# Mutating an antibody Fv against pneumococcal lytic amidase

The target is a portion of the lytic amidase (N-acetylmuramoyl-L-alanine amidase) of Streptococcus pneumoniae, an enzyme that cleaves the bacterial cell wall.

Target sequence: MLADRWKKHTDGNWYYFDQSGEMATGWKKIADKWYYFDVEGAMQTGWVKYKDTWYYLDAKEGAMVSNAFIQSADGTGWYYLKLDGTLADKPEFTVEPDGLITVK

Starting Fv: VH: QVHLEESGGGLVKPGGSLRLSCVASGFTFSNYRMSWIRQAPGKGLEWLSYINQDGTTTSNADSMKGRFTISRDNARSSLYLQVHSLRVEDTAVYYCARFGDVDSESGIALEHWGQGTLVTVSS VL: QSALTQPPSASGTPGQRVTISCSGSSSNISSKNLHWYQQLPGTAPKLLIYSASSRASGVPDRFSGSRSGTSASLAISGLRSEDEADYYCAAFDGYEKTTVFGTGTKVTVL

Modelled complex:
């Protein structure tokens, strides 16, 4: 019944069931995007700390953000999520005269 | 030390009501999901109800038929079960139990149990 | 409420191996949602095995759990008199937020 599909619960959270009908928990790659589910199977959004490393999951769709900036909650700054999805510590950037931003 | 202490049981007539309490200590109560379970004399365990960390999500066994209501007061580190329209078959020891940490693989298991409070429904 | 089916009793002599089955449906049993509880006479239940095969803190390694399909098993090796207790499997459904307990097995040490 619930195999290989997303389901929204009345608790407001999204859940995912694979083809065998097993509910996803932890990190799961679904249609080439990474998601994180808590121990009850609820899809997480926003900041998640996993094994002492921060990740950011899209606030609307829950997919892990990578190689992108996320604005701080107070709007004063930005966090960079690396290609592997992990929060960068002290990233370095170059801004070219044409406005191109490159990550070192 | 994690500790759960149930109270509020006792002898009650059929049709009566009770409010069972479970006072928690030794952990941050608001971080944990909770359940009530009962056990009639000489019988097995029967799950009754579940409540999430902030009380916004609850689930109840069909056998309760709306007669039992779970709630929590995080400021008082207390879990409650309001029981109404009691019947003789509701005679049981009532346990509160705490799930494991949400970040743990045991997080969907009932890791800690209280000692129980006895409810006897008799005319 | 759907119950997980267990034999009502099992017995063995000290040192023997005792196994307890737990049967459910495909929707009730997974490697992550199945747990075992031990209830010693006159006491509250305590968590014995979680996620089908992981031992709770302080549980000796002579207790082991396994799962295959819609069935799970608890094994007690090297049976001791203190293992005489009631044993319950249980499944927690994270989506429905429900728990189903097994019917319970009384283990007697002869």
């Amino acid at each position: 019944m619930l195999a290989d599909r997303w389901k929204k619960h009345t608790d407001g959270n999204w859940y995912y069931f694979d083809q065998s009908g097993e509910m996803a928990t932890g990190w799961k790659k679904i249609a080439d995007k990474w998601y994180y589910f808590d121990v009850e199977g609820a899809m997480q959004t926003g900041w998640v700390k996993y094994k002492d490393t921060w990740y950011y999951l899209d606030a609307k769709e829950g997919a892990m953000v990578s190689n992108a900036f996320i604005q701080s909650a107070d709007g004063t700054g930005w966090y960079y999520l690396k290609l592997d999805g992990t929060l960068a510590d002290k990233p370095e950037f170059t801004v070219e005269p044409d406005g191109l931003i490159t990550v070192k | 030390q994690v500790h759960l202490e149930e109270s509020g049981g006792g002898l009650v007539k059929p049709g009566g009501s009770l409010r069972l309490s479970c006072v928690a200590s030794g952990f941050t109560f608001s971080n944990y999901r909770m359940s009530w379970i009962r056990q009639a004399p000489g019988k097995g365990l029967e799950w009754l109800s579940y409540i999430n960390q902030d009380g916004t999500t609850t689930s109840n066994a069909d056998s309760m038929k709306g007669r039992f209501t779970i709630s929590r007061d995080n400021a008082r580190s207390s879990l409650y079960l309001q029981v109404h329209s009691l019947r003789v078959e509701d005679t049981a020891v009532y346990y509160c139990a705490r799930f494991g940490d949400v970040d743990s693989e045991s997080g969907i298991a009932l890791e800690h149990w209280g000692q129980g409070t006895l409810v006897t429904v008799s005319s | 409420q759907s119950a997980l089916t267990q034999p009502p009793s099992a017995s063995g002599t000290p040192g023997q191996r005792v196994t307890i089955s737990c049967s459910g449906s495909s929707s009730n049993i997974s490697s992550k949602n199945l747990h075992w509880y031990q209830q010693l006479p006159g006491t509250a239940p305590k968590l014995l095995i979680y996620s089908a095969s992981s031992r709770a803190s302080g549980v000796p390694d002579r207790f082991s759990g396994s799962r295959s399909g819609t069935s799970a098993s608890l094994a007690i090796s090297g049976l001791r008199s203190e293992d005489e207790a009631d044993y319950y499997c249980a499944a927690f459904d994270g989506y429905e937020k429900t728990t189903v307990f097994g019917t319970g097995t009384k283990v007697t040490v002869l």

The site combines strand residues, including Lys7, His9, Tyr15, Phe17, Lys28 and Asp38, with loop residues Asp11, Glu22 to Thr25, Val39 and Glu40. Numbering is sequential along each chain. Antibody residues are marked heavy or light, and the others belong to the target.

All structures and binding outcomes here are computer predictions, not measurements. Each step mutates the best design so far, the incumbent, and is compared with it.

## The light CDR3 loop and its neighbors

Step 1 combines heavy T57R with light Y95H and E96Q, and is predicted to diminish binding sharply. In the starting design, heavy Thr57 rests against Asp11 and light Glu96 grazes His9. Light Tyr95 lies across Lys7, His9, Tyr15 and Phe17, with a backbone hydrogen bond to His9. The variant has no reliable bound arrangement, and the three mutations cannot be separated.

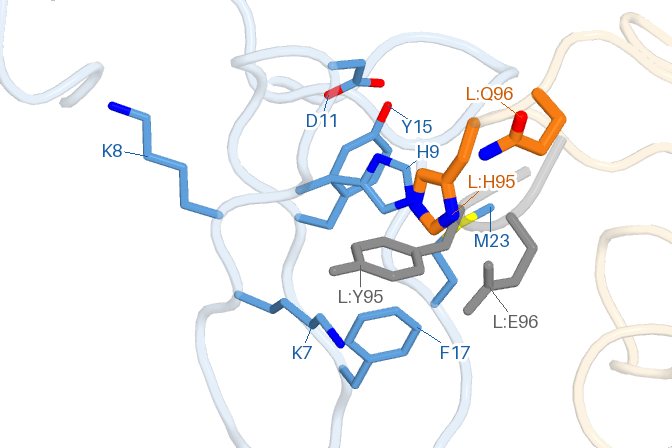
Light Y95H and E96Q near target His9, Tyr15 and Phe17, with old side chains gray, new ones orange and target residues blue. Throughout, dashed lines are the polar contacts of just the one model drawn; the text goes by what most predictions agree on, which may be fewer bonds.

Step 2, light G94K, brings a large drop in predicted binding. Light Gly94 only brushes Tyr15, Met23 and Glu40, and with lysine the Fv finds no dependable placement. Glycine may be supplying space or a backbone shape that a long side chain cannot.

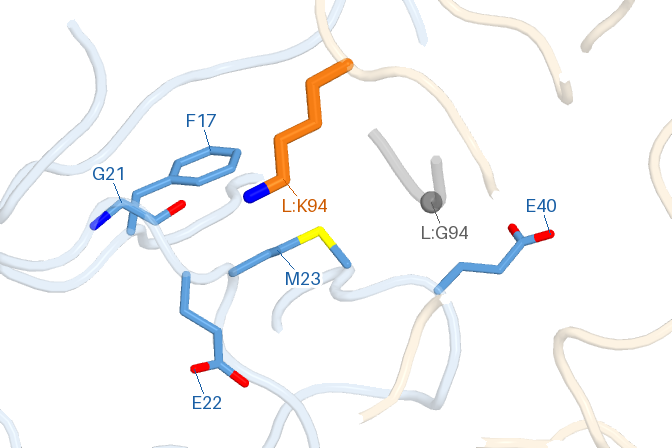
Light G94K, overlaid on the earlier design's pose, near target Met23 and Glu40.

## The heavy loops and the approach to Val39 and Glu40

Step 3 introduces heavy N31D, S104D and L110F, which together are predicted to boost binding. Heavy positions 31 and 110 make no lasting target contact before or after, and heavy 104 skims Val39 either way. The contacts neither explain the gain nor single out a mutation. All three enter the incumbent.

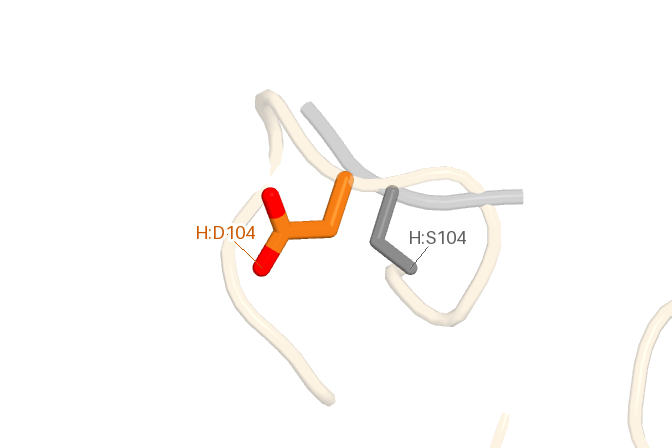
Heavy S104D, with no target residue near enough to draw.

In step 4, heavy I108L greatly diminishes predicted binding. Heavy Ile108 sits against Val39 and Glu40, whereas the leucine variant cannot be placed with confidence. The two side chains are equal in size but branch differently, so shape probably matters more here than hydrophobicity alone.

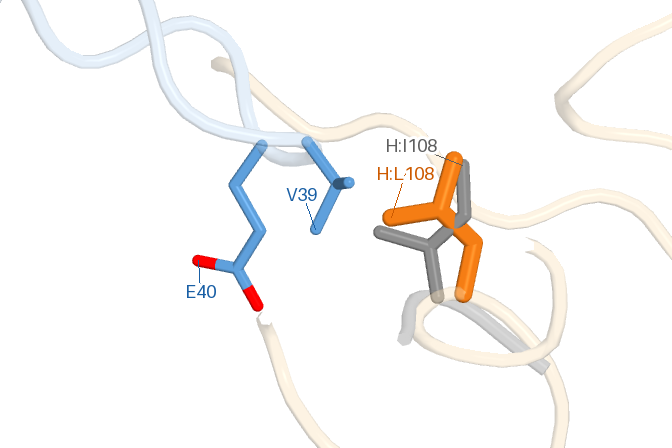
Heavy I108L beside target Val39 and Glu40.

Step 5 tries light G94V, and predicted binding falls steeply. Glycine's faint contacts give way to an uncertain complex. Valine is neutral and shorter than lysine, which points to crowding or backbone strain as a shared cause.

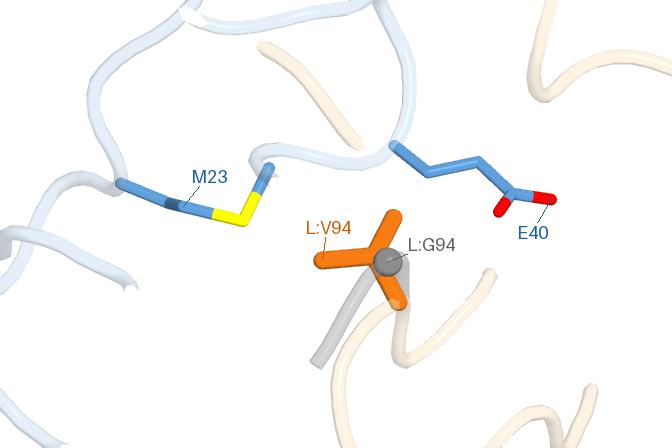
Light G94V near target Met23 and Glu40.

Step 6, heavy V102G, D104T and G107R, is predicted to diminish binding severely. Heavy Val102 leans on Asp38, while heavy Asp104 and Gly107 just reach Val39. No credible complex emerges. Adding one glycine and removing another could reshape heavy CDR3, though no mutation is tested alone.

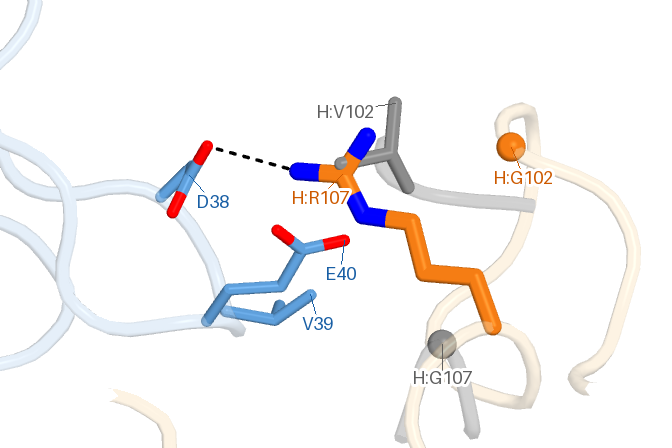
Heavy G107R and V102G near target Asp38, Val39 and Glu40.

## The polar contacts and the strand face

Step 7 joins heavy Y50S to light K32Q and Y95H, with a large predicted loss of binding. Heavy Tyr50 both touches and hydrogen-bonds to Glu40, a reach serine is unlikely to match. Light Lys32 hydrogen-bonds to Thr25 but lies near the like charge of Lys28. Any relief from neutralizing it is invisible in a variant that also loses light Tyr95 and has no settled position.

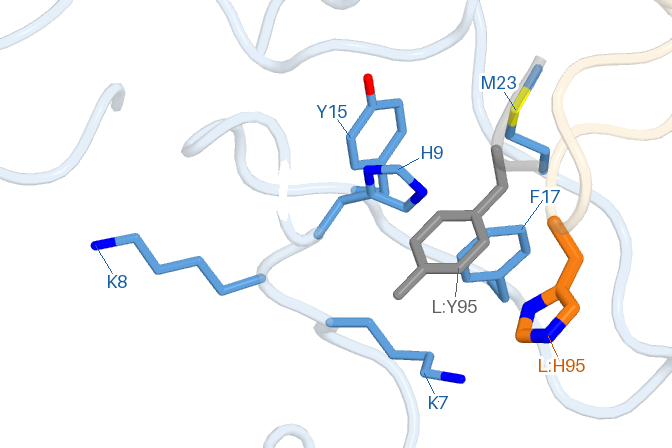
Light Y95H against target Lys7, His9, Tyr15 and Phe17.

For step 8, heavy I108V with light K32R and Y95H, the model predicts much diminished binding. Valine trims the side chain facing Val39 and Glu40, arginine keeps the positive charge near Lys28, and histidine offers the strands a smaller ring. The binding mode is again unresolved. Light Y95H is common to three large losses, but always has company.

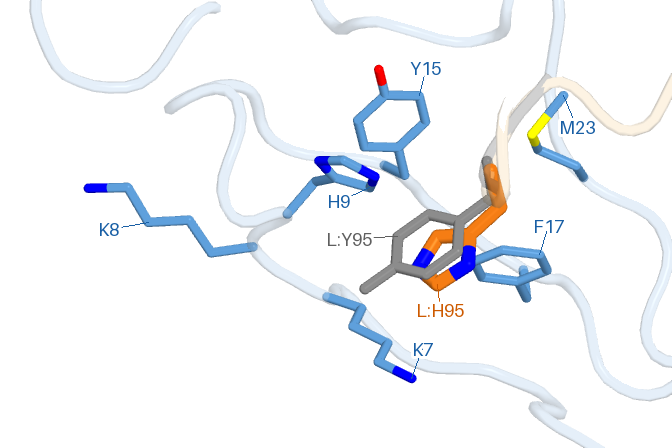
Light Y95H, overlaid on the earlier design's pose, near target His9, Tyr15 and Phe17.

Step 9 tests light Y95I alone and is predicted to diminish binding. The broad contact from Lys7 to Phe17 is replaced by no trustworthy arrangement. A branched aliphatic group seems a poor substitute for a flat ring on this partly aromatic surface.

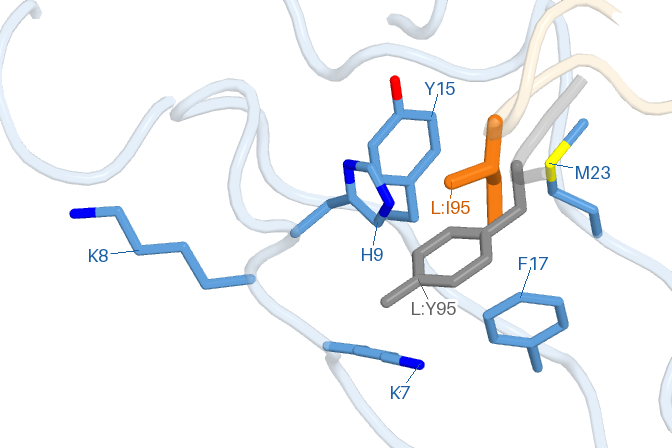
Light Y95I facing target Lys7, His9, Tyr15 and Phe17.

Step 10 makes heavy R33L with light Y95T and K97R, and predicted binding drops far below the incumbent's. Heavy Arg33 forms a salt bridge with Glu40, which leucine cannot do. Light Lys97 bridges Asp11 and Glu40 and hydrogen-bonds to Tyr15, and arginine keeps its charge but changes its geometry. With the tyrosine ring also gone and no firm pose to inspect, the cause stays open.

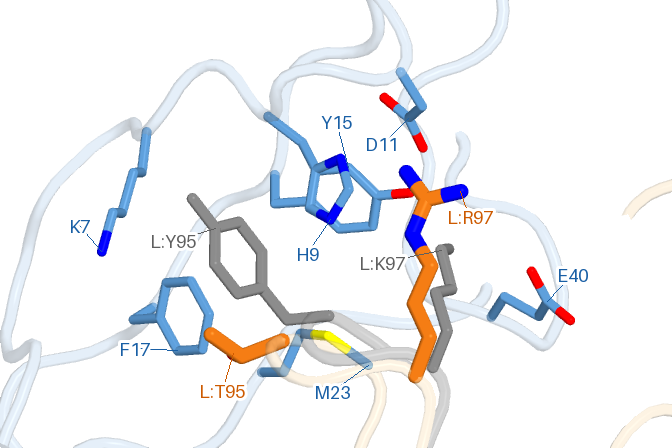
Light Y95T and K97R, overlaid on the earlier design's pose, near target Asp11, Tyr15 and Glu40.

## Around Glu40 and the Glu22 loop

Step 11, light F92L, leaves predicted binding essentially unchanged. Light Phe92 touches Glu40, while leucine keeps no consistent contact. A nonpolar ring apparently adds little beside this acidic residue. The incumbent retains phenylalanine.

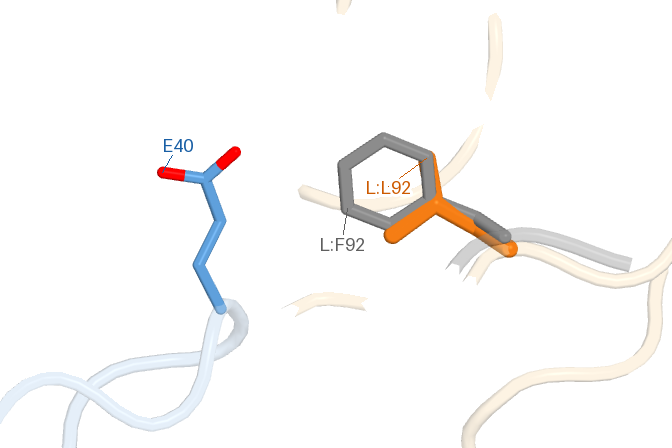
Light F92L near target Glu40.

In step 12, light N33K is predicted to boost binding. Neither asparagine nor lysine holds a target contact, but other residues shift. Light Lys32 gains a salt bridge to Glu22 and a hydrogen bond to the Met23 backbone, while losing its bond to Thr25. Heavy Val102 gains a backbone-to-backbone hydrogen bond with Val39, and heavy Ile108 leaves Glu40. The benefit looks indirect, perhaps from a reseating of the loops. The incumbent now carries light Lys33.

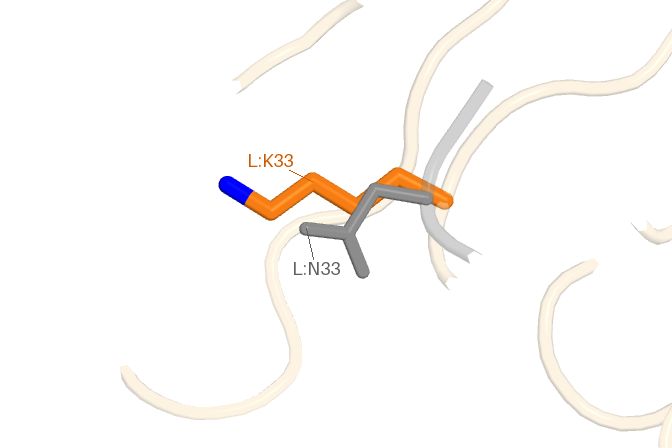
Light N33K, with no target residue within drawing range.

Step 13 combines heavy R33D, V102A and I108V, and is predicted to diminish binding markedly. Aspartate puts a negative charge where arginine pairs with Glu40. Alanine shrinks the side chain touching Asp38 and Val39, and valine shortens one that now only grazes Val39. Repulsion is a plausible but unisolated cause, and the complex is too uncertain to check.

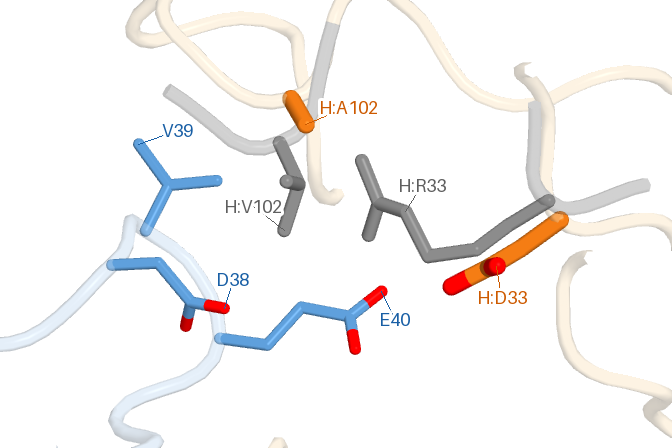
Heavy V102A and R33D near target Asp38, Val39 and Glu40.

With heavy E105W in step 14, predicted binding declines sharply. Heavy Glu105 hardly reaches Val39, whereas tryptophan presses against Thr25 and Val39, and light Lys97 picks up His9. The added contacts do not account for the loss, and show that touching more of the target need not help.

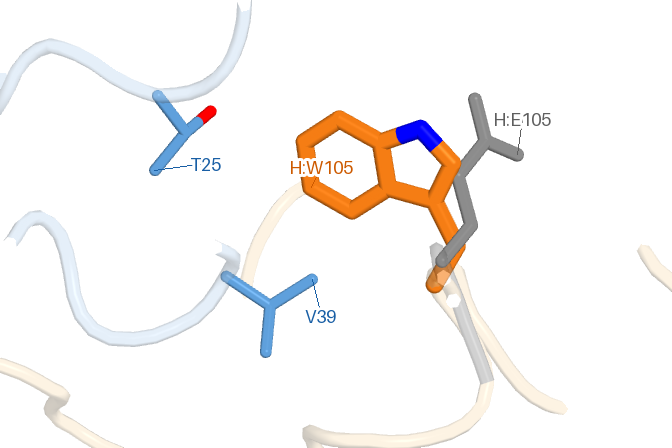
Heavy E105W beside target Thr25 and Val39.

Step 15, light G94E, is predicted to diminish binding by a wide margin. Glycine's glancing contacts again give way to an undefined complex. Glutamate might repel Glu40, but positive, neutral and negative replacements all fare badly, so a need for space or glycine's backbone freedom fits better.

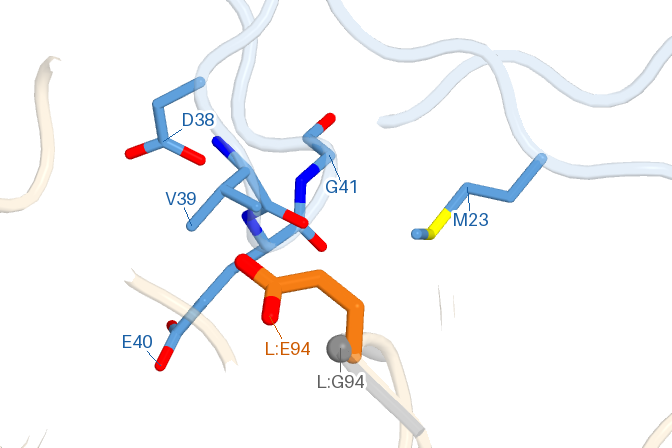
Light G94E, overlaid on the earlier design's pose, near target Met23, Asp38 and Glu40.

Step 16 makes light F92H, which boosts predicted binding. Phenylalanine merely lies against Glu40, while histidine hydrogen-bonds to it. Since leucine makes little difference here, the gain likely comes from giving the carboxylate a polar partner. Light His92 joins the incumbent.

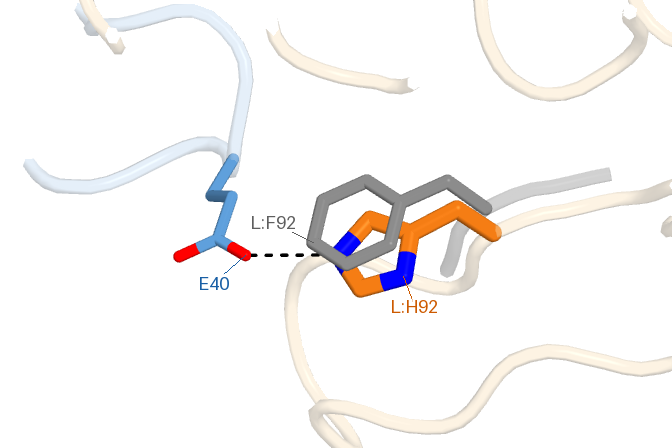
Light F92H beside target Glu40.

## The contacts at Asp38 and His9

Heavy V102Y, in step 17, is predicted to diminish binding. Tyrosine preserves both the contact with Asp38 and the backbone bond to Val39, and light His92 gains packing against Glu40. These contacts leave the decline unexplained, though the larger ring may be harder to accommodate.

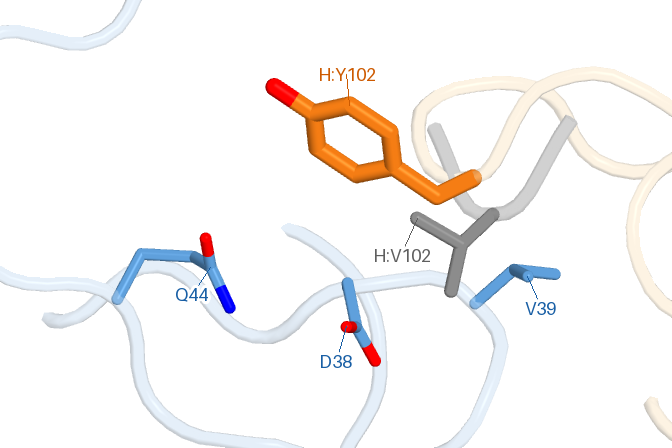
Heavy V102Y near target Asp38, Val39 and Gln44.

Step 18, light Y95L, lowers predicted binding. Leucine still meets His9 and Tyr15, but loses Lys7, Phe17 and the backbone bond to His9. Light Lys97 gains packing on Glu40, while heavy Thr57 leaves Asp11 and light Lys32 loses its salt bridge to Glu22. Together with the isoleucine result, this suggests that tyrosine's broad ring helps seat the wider interface.

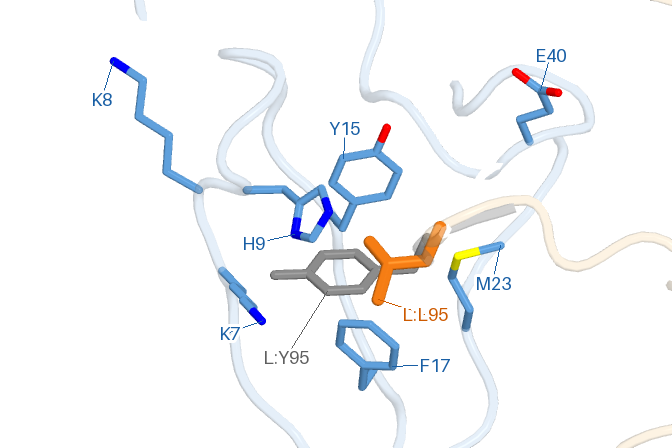
Light Y95L facing target Lys7, His9, Tyr15 and Phe17.

## The whole interface

The best design is the one from step 16, carrying heavy N31D, S104D and L110F with light N33K and F92H. Its predicted binding is far better than that of the starting Fv, and its modelled interface is moderately confident.

Final Fv: VH: QVHLEESGGGLVKPGGSLRLSCVASGFTFSDYRMSWIRQAPGKGLEWLSYINQDGTTTSNADSMKGRFTISRDNARSSLYLQVHSLRVEDTAVYYCARFGDVDDESGIAFEHWGQGTLVTVSS VL: QSALTQPPSASGTPGQRVTISCSGSSSNISSKKLHWYQQLPGTAPKLLIYSASSRASGVPDRFSGSRSGTSASLAISGLRSEDEADYYCAAHDGYEKTTVFGTGTKVTVL

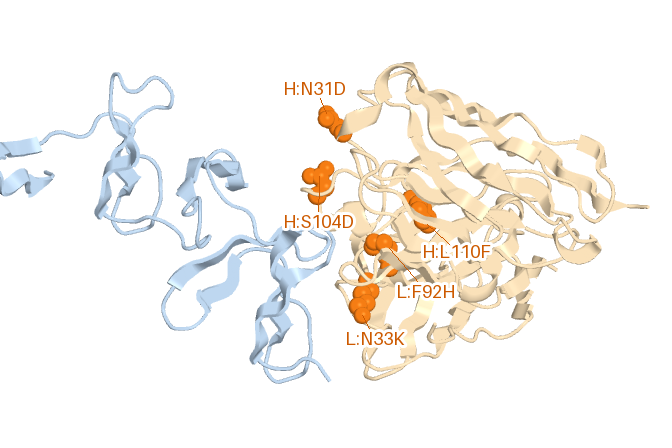
The final complex, with the target pale blue, the Fv pale orange and side chains that differ from the start as orange spheres.

The predictions favor surrounding Glu40 with positive charges and hydrogen-bond donors: heavy Arg33 and Tyr50, and light His92 and Lys97, the last also reaching Asp11 and Tyr15. Of these, only light position 92 is varied alone. The strand face from Lys7 to Phe17 favors a broad aromatic side chain, tyrosine at light 95. Compact heavy Val102 suits Asp38 and Val39, light Lys32 engages the Glu22 to Thr25 loop, and heavy Thr57 covers Asp11.

The predictions argue against replacing light Gly94, putting aliphatic residues at light 95, swapping heavy Ile108 for leucine, or adding bulky rings at heavy 102 and 105. Positions without steady target contact also deserve attention, since light Lys33 improves predicted binding from just such a place.